# Substitutions in a minibinder against a GIY-YIG nuclease

Our target is a GIY-YIG nuclease family protein from Acinetobacter.

Target sequence: MNIRQKLIDVGFKNVGFWNIGSSKELIYKLNYSSGVENILYAFIENNELLYIGKTTQNLDNRFKGYLKPGRTQTTNIRNNFELTRLISMGKVIEIWLFEDVGLMKYGGFKLNLAAGLEDSLIKELKPKWNGNRFKIN

Starting minibinder: SNSYERFKKLFIDFRDTFLDVARKTDPSDEDLAEVFDLAEAFEKALNRLEAAIKRGGSKEDEEEIERLENILANLLAMLIEALMKIIRAQ

Predicted complex (target, then binder):
């Protein structure tokens, strides 16, 4: 089963893409109008899962960090660099979305489905940019 | 300046150098992943160092500061080595 079908089976849908602008800057397009604020997103190039992220804000607010990373914000810097590199090669990077509408419960407690799925999807699917092999404790 | 500011400056200088090298040399995905994974660990330790310094004053805070300084020094050495691996592969 390919990566897109696995994400569809979870409940993701394609909502846009990253592209290169007329001044060779990183841009994106979203066909997305939901007000849900607990969401997962995924980046796919060709048949490869690049990244899974979660936000409690809308995608436009989250993606500002990828467009203009803070000087020590490593996750944002990585995504900015990697996205820009692929787009400069003429690749198309799809943006996929999963909305956690807050209806899931377990034992009478509201389940943060997006947080649990994020952890499980990263562990099982091993997206290219979600590696974290060095621990500090 | 305190150790947080010193490590932060070193990290920013490293980042700028690495991104410039990476743009020019197009490293393998594995080499990029190693640097970015190390950089994520460095950022986490740096943020904890900032918090421990701001709390300050207790023996526990002083011990945490020293521990984090050692971790950051080690991670910086690993970052430099990972960057040198990219440069030498040219």
């Amino acid at each position: 089963m390919n990566i897109r079908q696995k994400l569809i089976d979870v409940g993701f849908k394609n909502v846009g893409f990253w592209n290169i602008g007329s001044s060779k800057e990183l841009i994106y397009k979203l066909n997305y109008s939901s007000g849900v604020e607990n969401i997962l997103y995924a980046f796919i190039e060709n048949n490869e899962l690049l990244y899974i992220g979660k936000t409690t804000q809308n995608l436009d607010n989250r993606f500002k960090g990828y467009l203009k990373p803070g000087r020590t914000q490593t996750t944002n810097i990585r995504n900015n660099f990697e996205l820009t590199r692929l787009i400069s090669m003429g690749k198309v990077i799809e943006i996929w979305l999963f909305e956690d509408v807050g209806l899931m419960k377990y034992g009478g407690f509201k389940l943060n489905l997006a947080a649990g799925l994020e952890d499980s999807l990263i562990k099982e699917l091993k997206p290219k940019w979600n590696g974290n092999r060095f621990k500090i404790n | 300046s305190n150790s947080y500011e010193r490590f932060k400056k070193l990290f920013i200088d490293f980042r700028d150098t690495f991104l410039d090298v990476a743009r020019k040399t197009d490293p393998s995905d594995e080499d990029l992943a190693e640097v970015f994974d190390l950089a994520e660990a460095f950022e986490k330790a740096l943020n904890r160092l900032e918090a421990a310094i701001k709390r300050g004053g207790s023996k526990e805070d002083e011990e945490e500061i020293e521990r984090l300084e050692n971790i950051l020094a080690n991670l910086l050495a690993m970052l430099i080595e990972a960057l040198m691996k990219i440069i030498r592969a040219q």

Every structure and binding effect here comes from computation rather than experiment.

## A22W

We begin with A22W, in the binder's first helix, and predicted affinity decreases sharply. The alanine rests against target F81. Tryptophan touches both F81 and target E82, but binder L32 and F36 lose contact with F81, and binder D29 loses its salt bridge to target R85. The bulky ring probably crowds out its neighbours, so we keep alanine.

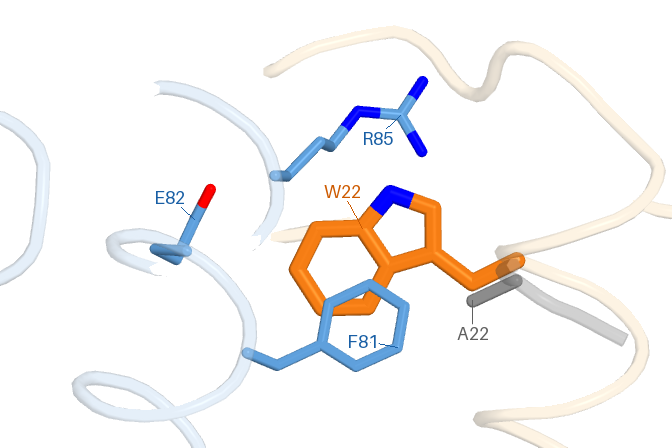
A22W beside target F81, E82 and R85, with the old side chain gray, the new one orange and target residues blue. Only one of the repeated predictions is pictured each time, with dashes for its possible hydrogen bonds; the description keeps to bonds found in a majority of the models.

## D37E

With D37E, in the second helix, predicted affinity increases greatly. Aspartate forms salt bridges with target R78 and R133. Glutamate gives up the R78 bridge, keeps the other, stays against target G131 and F134, and adds a hydrogen bond to the R133 backbone. Its extra methylene may let the carboxylate sit better against this target loop. This mutant becomes the parent sequence.

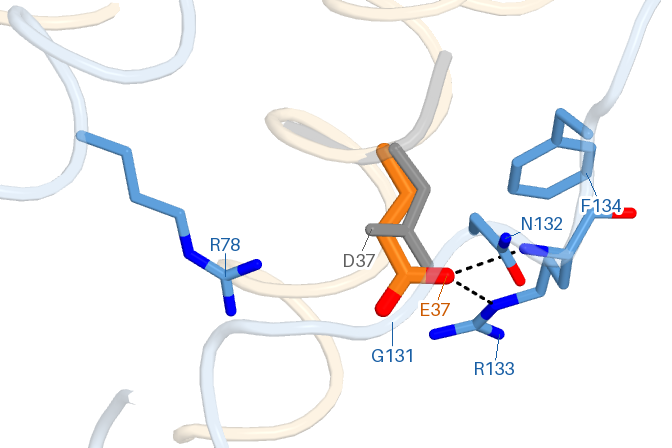
D37E with target R78, G131, N132, R133 and F134.

## A22K

A22K brings a large decrease in predicted affinity. Where alanine sits against target F81, lysine leaves us without a reliable model of the complex. Taken with the tryptophan result, this suggests there is room only for a small side chain.

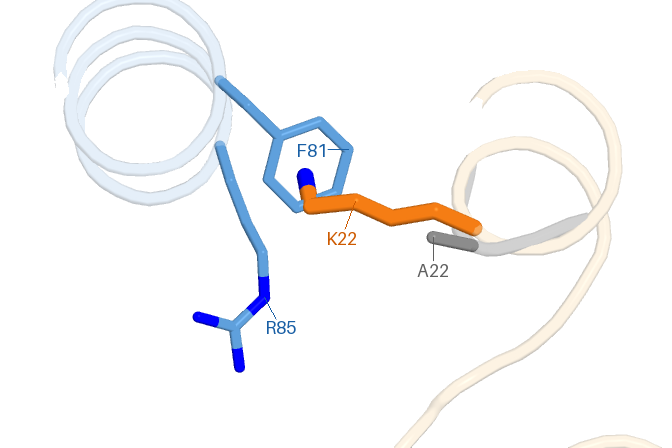
A22K laid onto the parent's pose, near target F81 and R85.

## L32Y

Predicted affinity decreases with L32Y, in the second helix. Leucine and tyrosine both lie against target F81 and R85, so the contacts alone don't explain the loss. Perhaps the larger, more polar ring fits less comfortably.

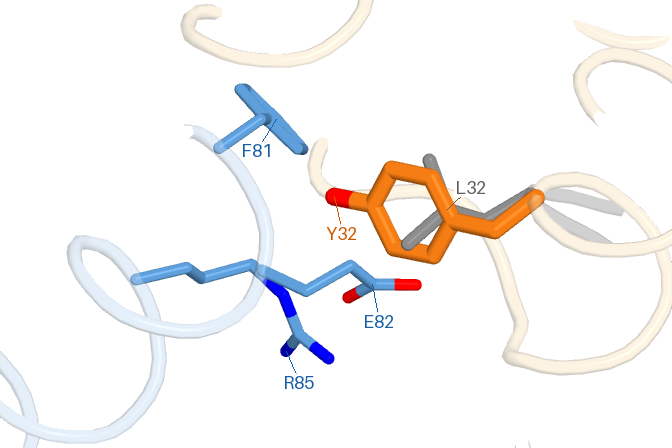
L32Y alongside target F81, E82 and R85.

## D29S

D29S, early in the second helix, leaves predicted affinity essentially unchanged. Aspartate makes salt bridges to target R85 and K128, which serine hardly reaches. These charge pairs seem to add little, possibly because water competes for them. The parent sequence keeps D29.

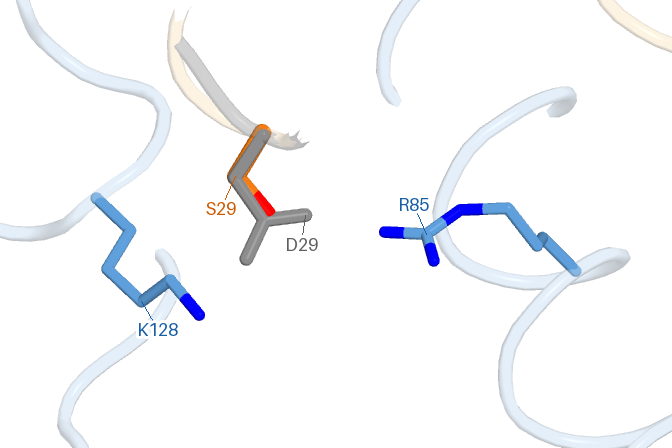
D29S with target R85 and K128.

## A41L

For the A41L mutant, predicted affinity decreases steeply. Either side chain at this second-helix position contacts target F134, and binder E37 even gains a hydrogen bond to the backbone of target N132. No lost contact accounts for the result, though leucine may be too large for F134 to settle against the helix.

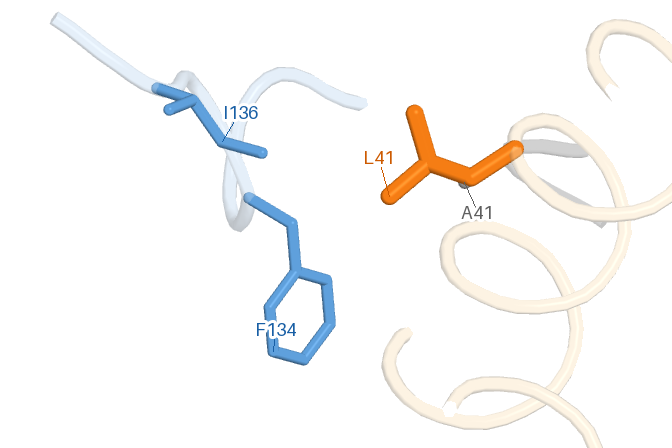
A41L near target F134 and I136.

## E43L

Further along that helix, E43L greatly decreases predicted affinity. Glutamate lies against target T72 and Q73 and hydrogen-bonds to both the side chain and backbone of target T74. Leucine's side chain cannot make such bonds, and the mutant has no dependable placement on the target. We may have removed a polar anchor.

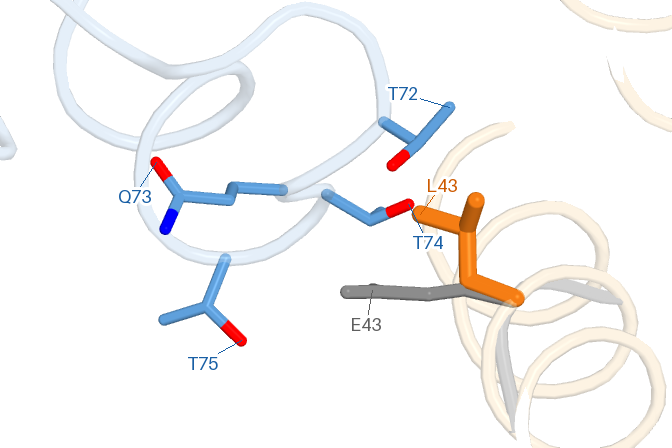
E43L laid onto the parent's pose, with target T72, Q73, T74 and T75.

## L32P

With L32P, predicted affinity decreases sharply. The parent's leucine meets target F81 and R85, whereas the mutant's binding arrangement is uncertain. Proline offers less hydrophobic surface and lacks the backbone NH that a helix relies on, so it probably disturbs the fit more than tyrosine does.

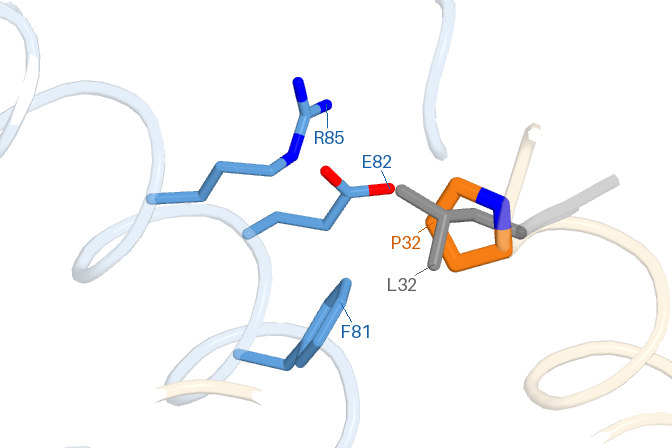
L32P beside target F81, E82 and R85.

## A41Y

A large decrease in predicted affinity follows A41Y. Tyrosine keeps alanine's contact with target F134, hydrogen-bonds to its backbone and reaches target I136, while binder E37 gains a bond to the backbone of target N132. But binder M78 loses touch with F134. As with leucine, extra bulk seems to cost more than the new contacts repay.

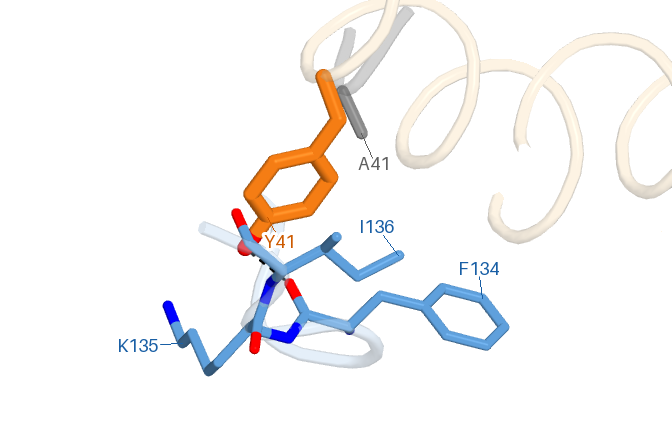
A41Y with target F134, K135 and I136.

## F36E

Predicted affinity decreases greatly for F36E, in the second helix. Phenylalanine presses against target R78 and F81, and with glutamate no convincing complex emerges. You might expect an acid to pair with that arginine, but charge apparently cannot replace a broad hydrophobic ring.

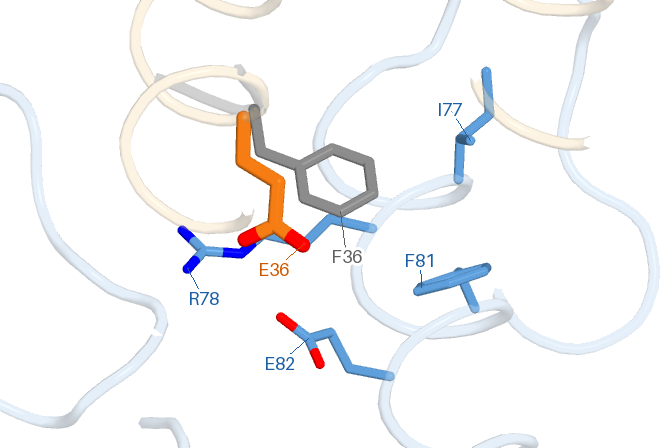
F36E laid onto the parent's pose, among target I77, R78, F81 and E82.

## L75M

In the third helix, L75M decreases predicted affinity. Leucine only grazes target I136, while methionine makes proper contact, as binder A45 now does too. Across the interface, however, binder F11 loses target T72 and binder I12 loses target R71. Gains at one edge may come at the other's expense.

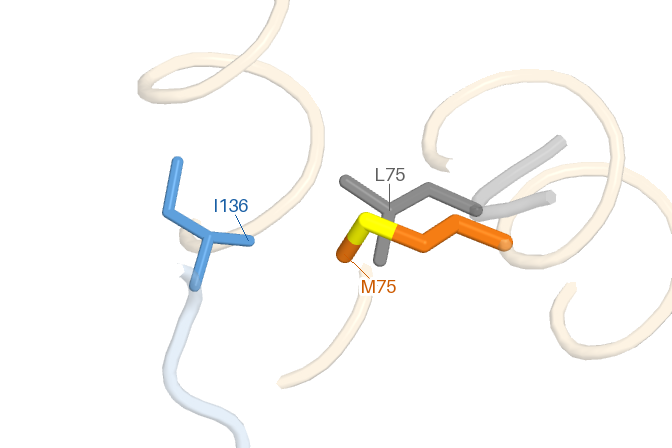
L75M next to target I136.

## L38Y

The substitution L38Y, in the second helix, gives a decrease in predicted affinity. Leucine contacts target F134, and tyrosine adds target R133. Its binder neighbours change partners: E34 moves from F134 to R133, E37 loses F134, and L75 picks it up. The original packing around that ring is presumably the better fit.

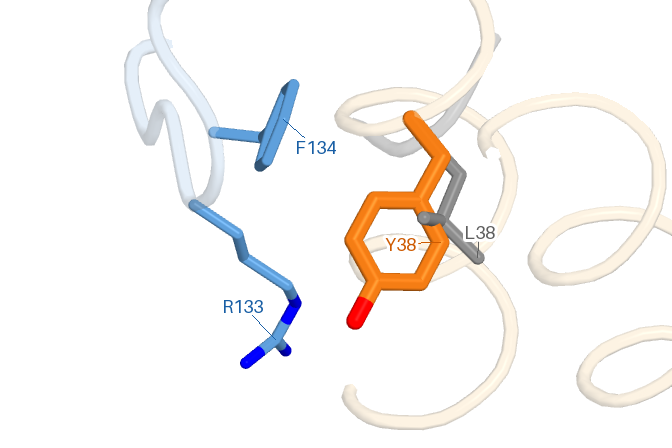
L38Y with target R133 and F134.

## D26N

Predicted affinity holds about steady with D26N, in the loop after the first helix. Aspartate's salt bridge to target R85 gives way to a glancing contact from asparagine. As with D29S, this charge pair looks dispensable. The parent sequence still carries only D37E.

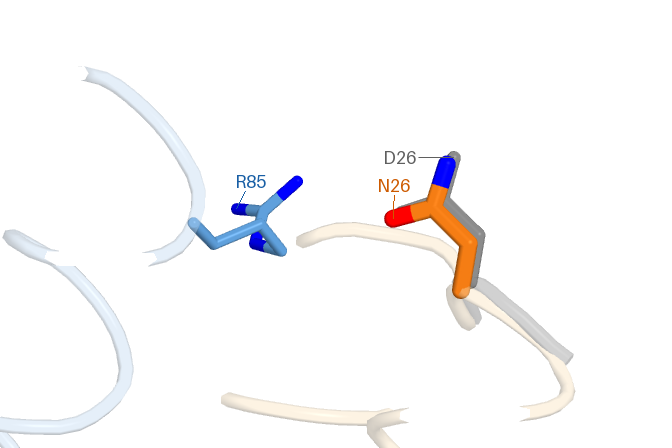
D26N near target R85.

## F36V

F36V decreases predicted affinity by a wide margin. It removes the ring that meets target R78 and F81, and the mutant cannot be placed with confidence. Valine is hydrophobic, but short and less suited to helices. Together with F36E, this suggests the position needs size as well as nonpolar character.

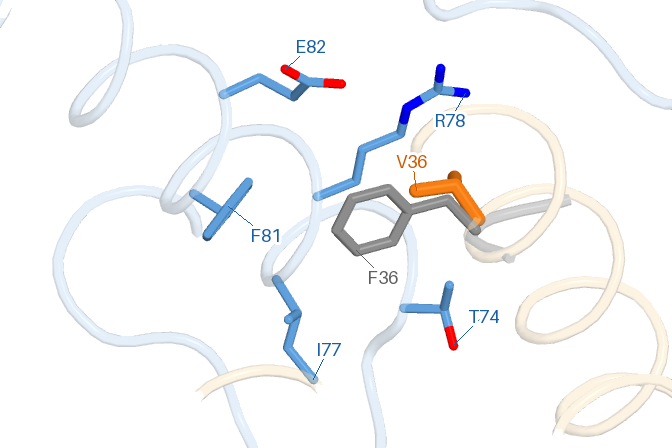
F36V laid onto the parent's pose, with target T74, I77, R78, F81 and E82.

## R15L

With R15L, in the first helix, predicted affinity increases. The binder's arginine contacts target R71 and I77 and hydrogen-bonds to the R71 backbone, but it also puts positive charge beside positive charge. Leucine only brushes those residues, and binder R23 gains contact with target F81. Relief of repulsion plausibly outweighs the lost bond. This mutant, carrying D37E+R15L, becomes the parent sequence.

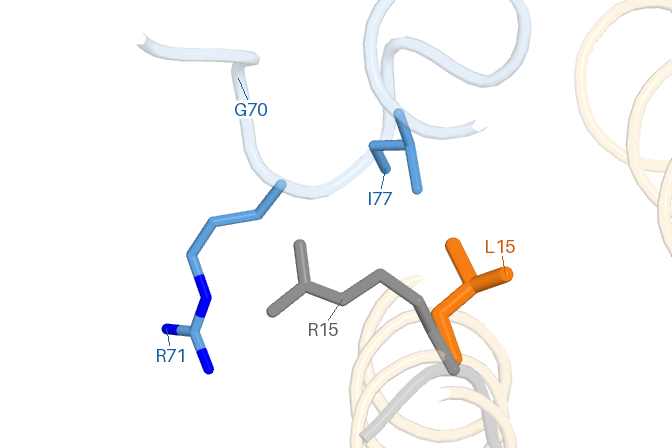
R15L alongside target G70, R71 and I77.

## L76F

We see no appreciable change in predicted affinity from L76F, in the third helix. Neither side chain makes consistent contact with the target, which likely explains why. We keep leucine.

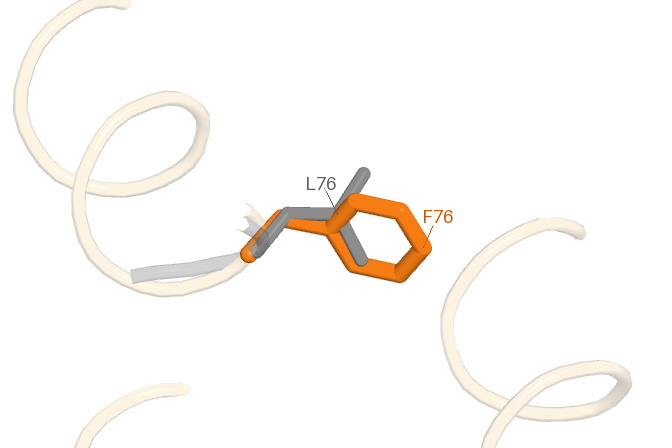
L76F, with no target residue close enough to draw.

## E43H

For E43H, predicted affinity decreases sharply. Glutamate's hydrogen bonds to target T74 disappear and the binder shifts, with histidine bonding to the backbone of target K24 instead. Binder R23 leaves target F81, and binder R48 loses its bond to the backbone of target N137. Like E43L, this suggests the carboxylate holds the binder in register. We keep glutamate.

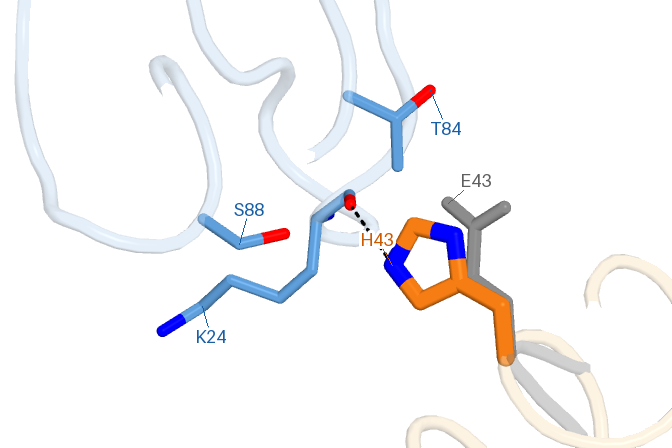
E43H with the old binder laid onto the new pose, showing target K24, T84 and S88.

## D37E+R15L

The best design overall carries D37E+R15L. Its interface is modelled with confidence, and predicted affinity increases greatly over the start.

Final sequence: SNSYERFKKLFIDFLDTFLDVARKTDPSDEDLAEVFELAEAFEKALNRLEAAIKRGGSKEDEEEIERLENILANLLAMLIEALMKIIRAQ

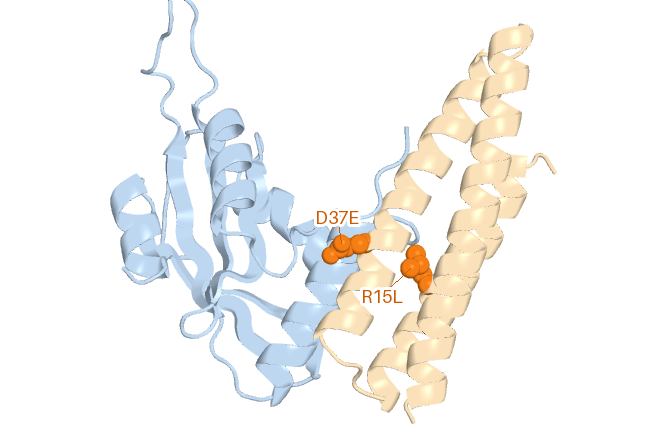
The whole final complex, with the target pale blue, the binder pale orange and the substituted side chains as orange spheres.

## What this target wants from a binder

The predictions favor close packing around target F81 and F134. At F81, that means a large aromatic at binder position 36, leucine at 32 and a small alanine at 22. At F134, it means alanine at binder position 41 and leucine at 38.

They also favor acids that reach the target's backbone: binder E43 at target T74, and glutamate rather than aspartate at binder position 37, facing target R133. Near target R71, neutral leucine is preferred to arginine at binder position 15. The salt bridges from binder D26 or D29 appear expendable, at least one residue at a time.

Finally, the predictions argue against enlarging binder positions 22 and 41, shrinking or charging 36, replacing the carboxylate at 43, or putting proline at 32. They also discourage extra contacts, such as those from L38Y and L75M, that come at the cost of existing packing.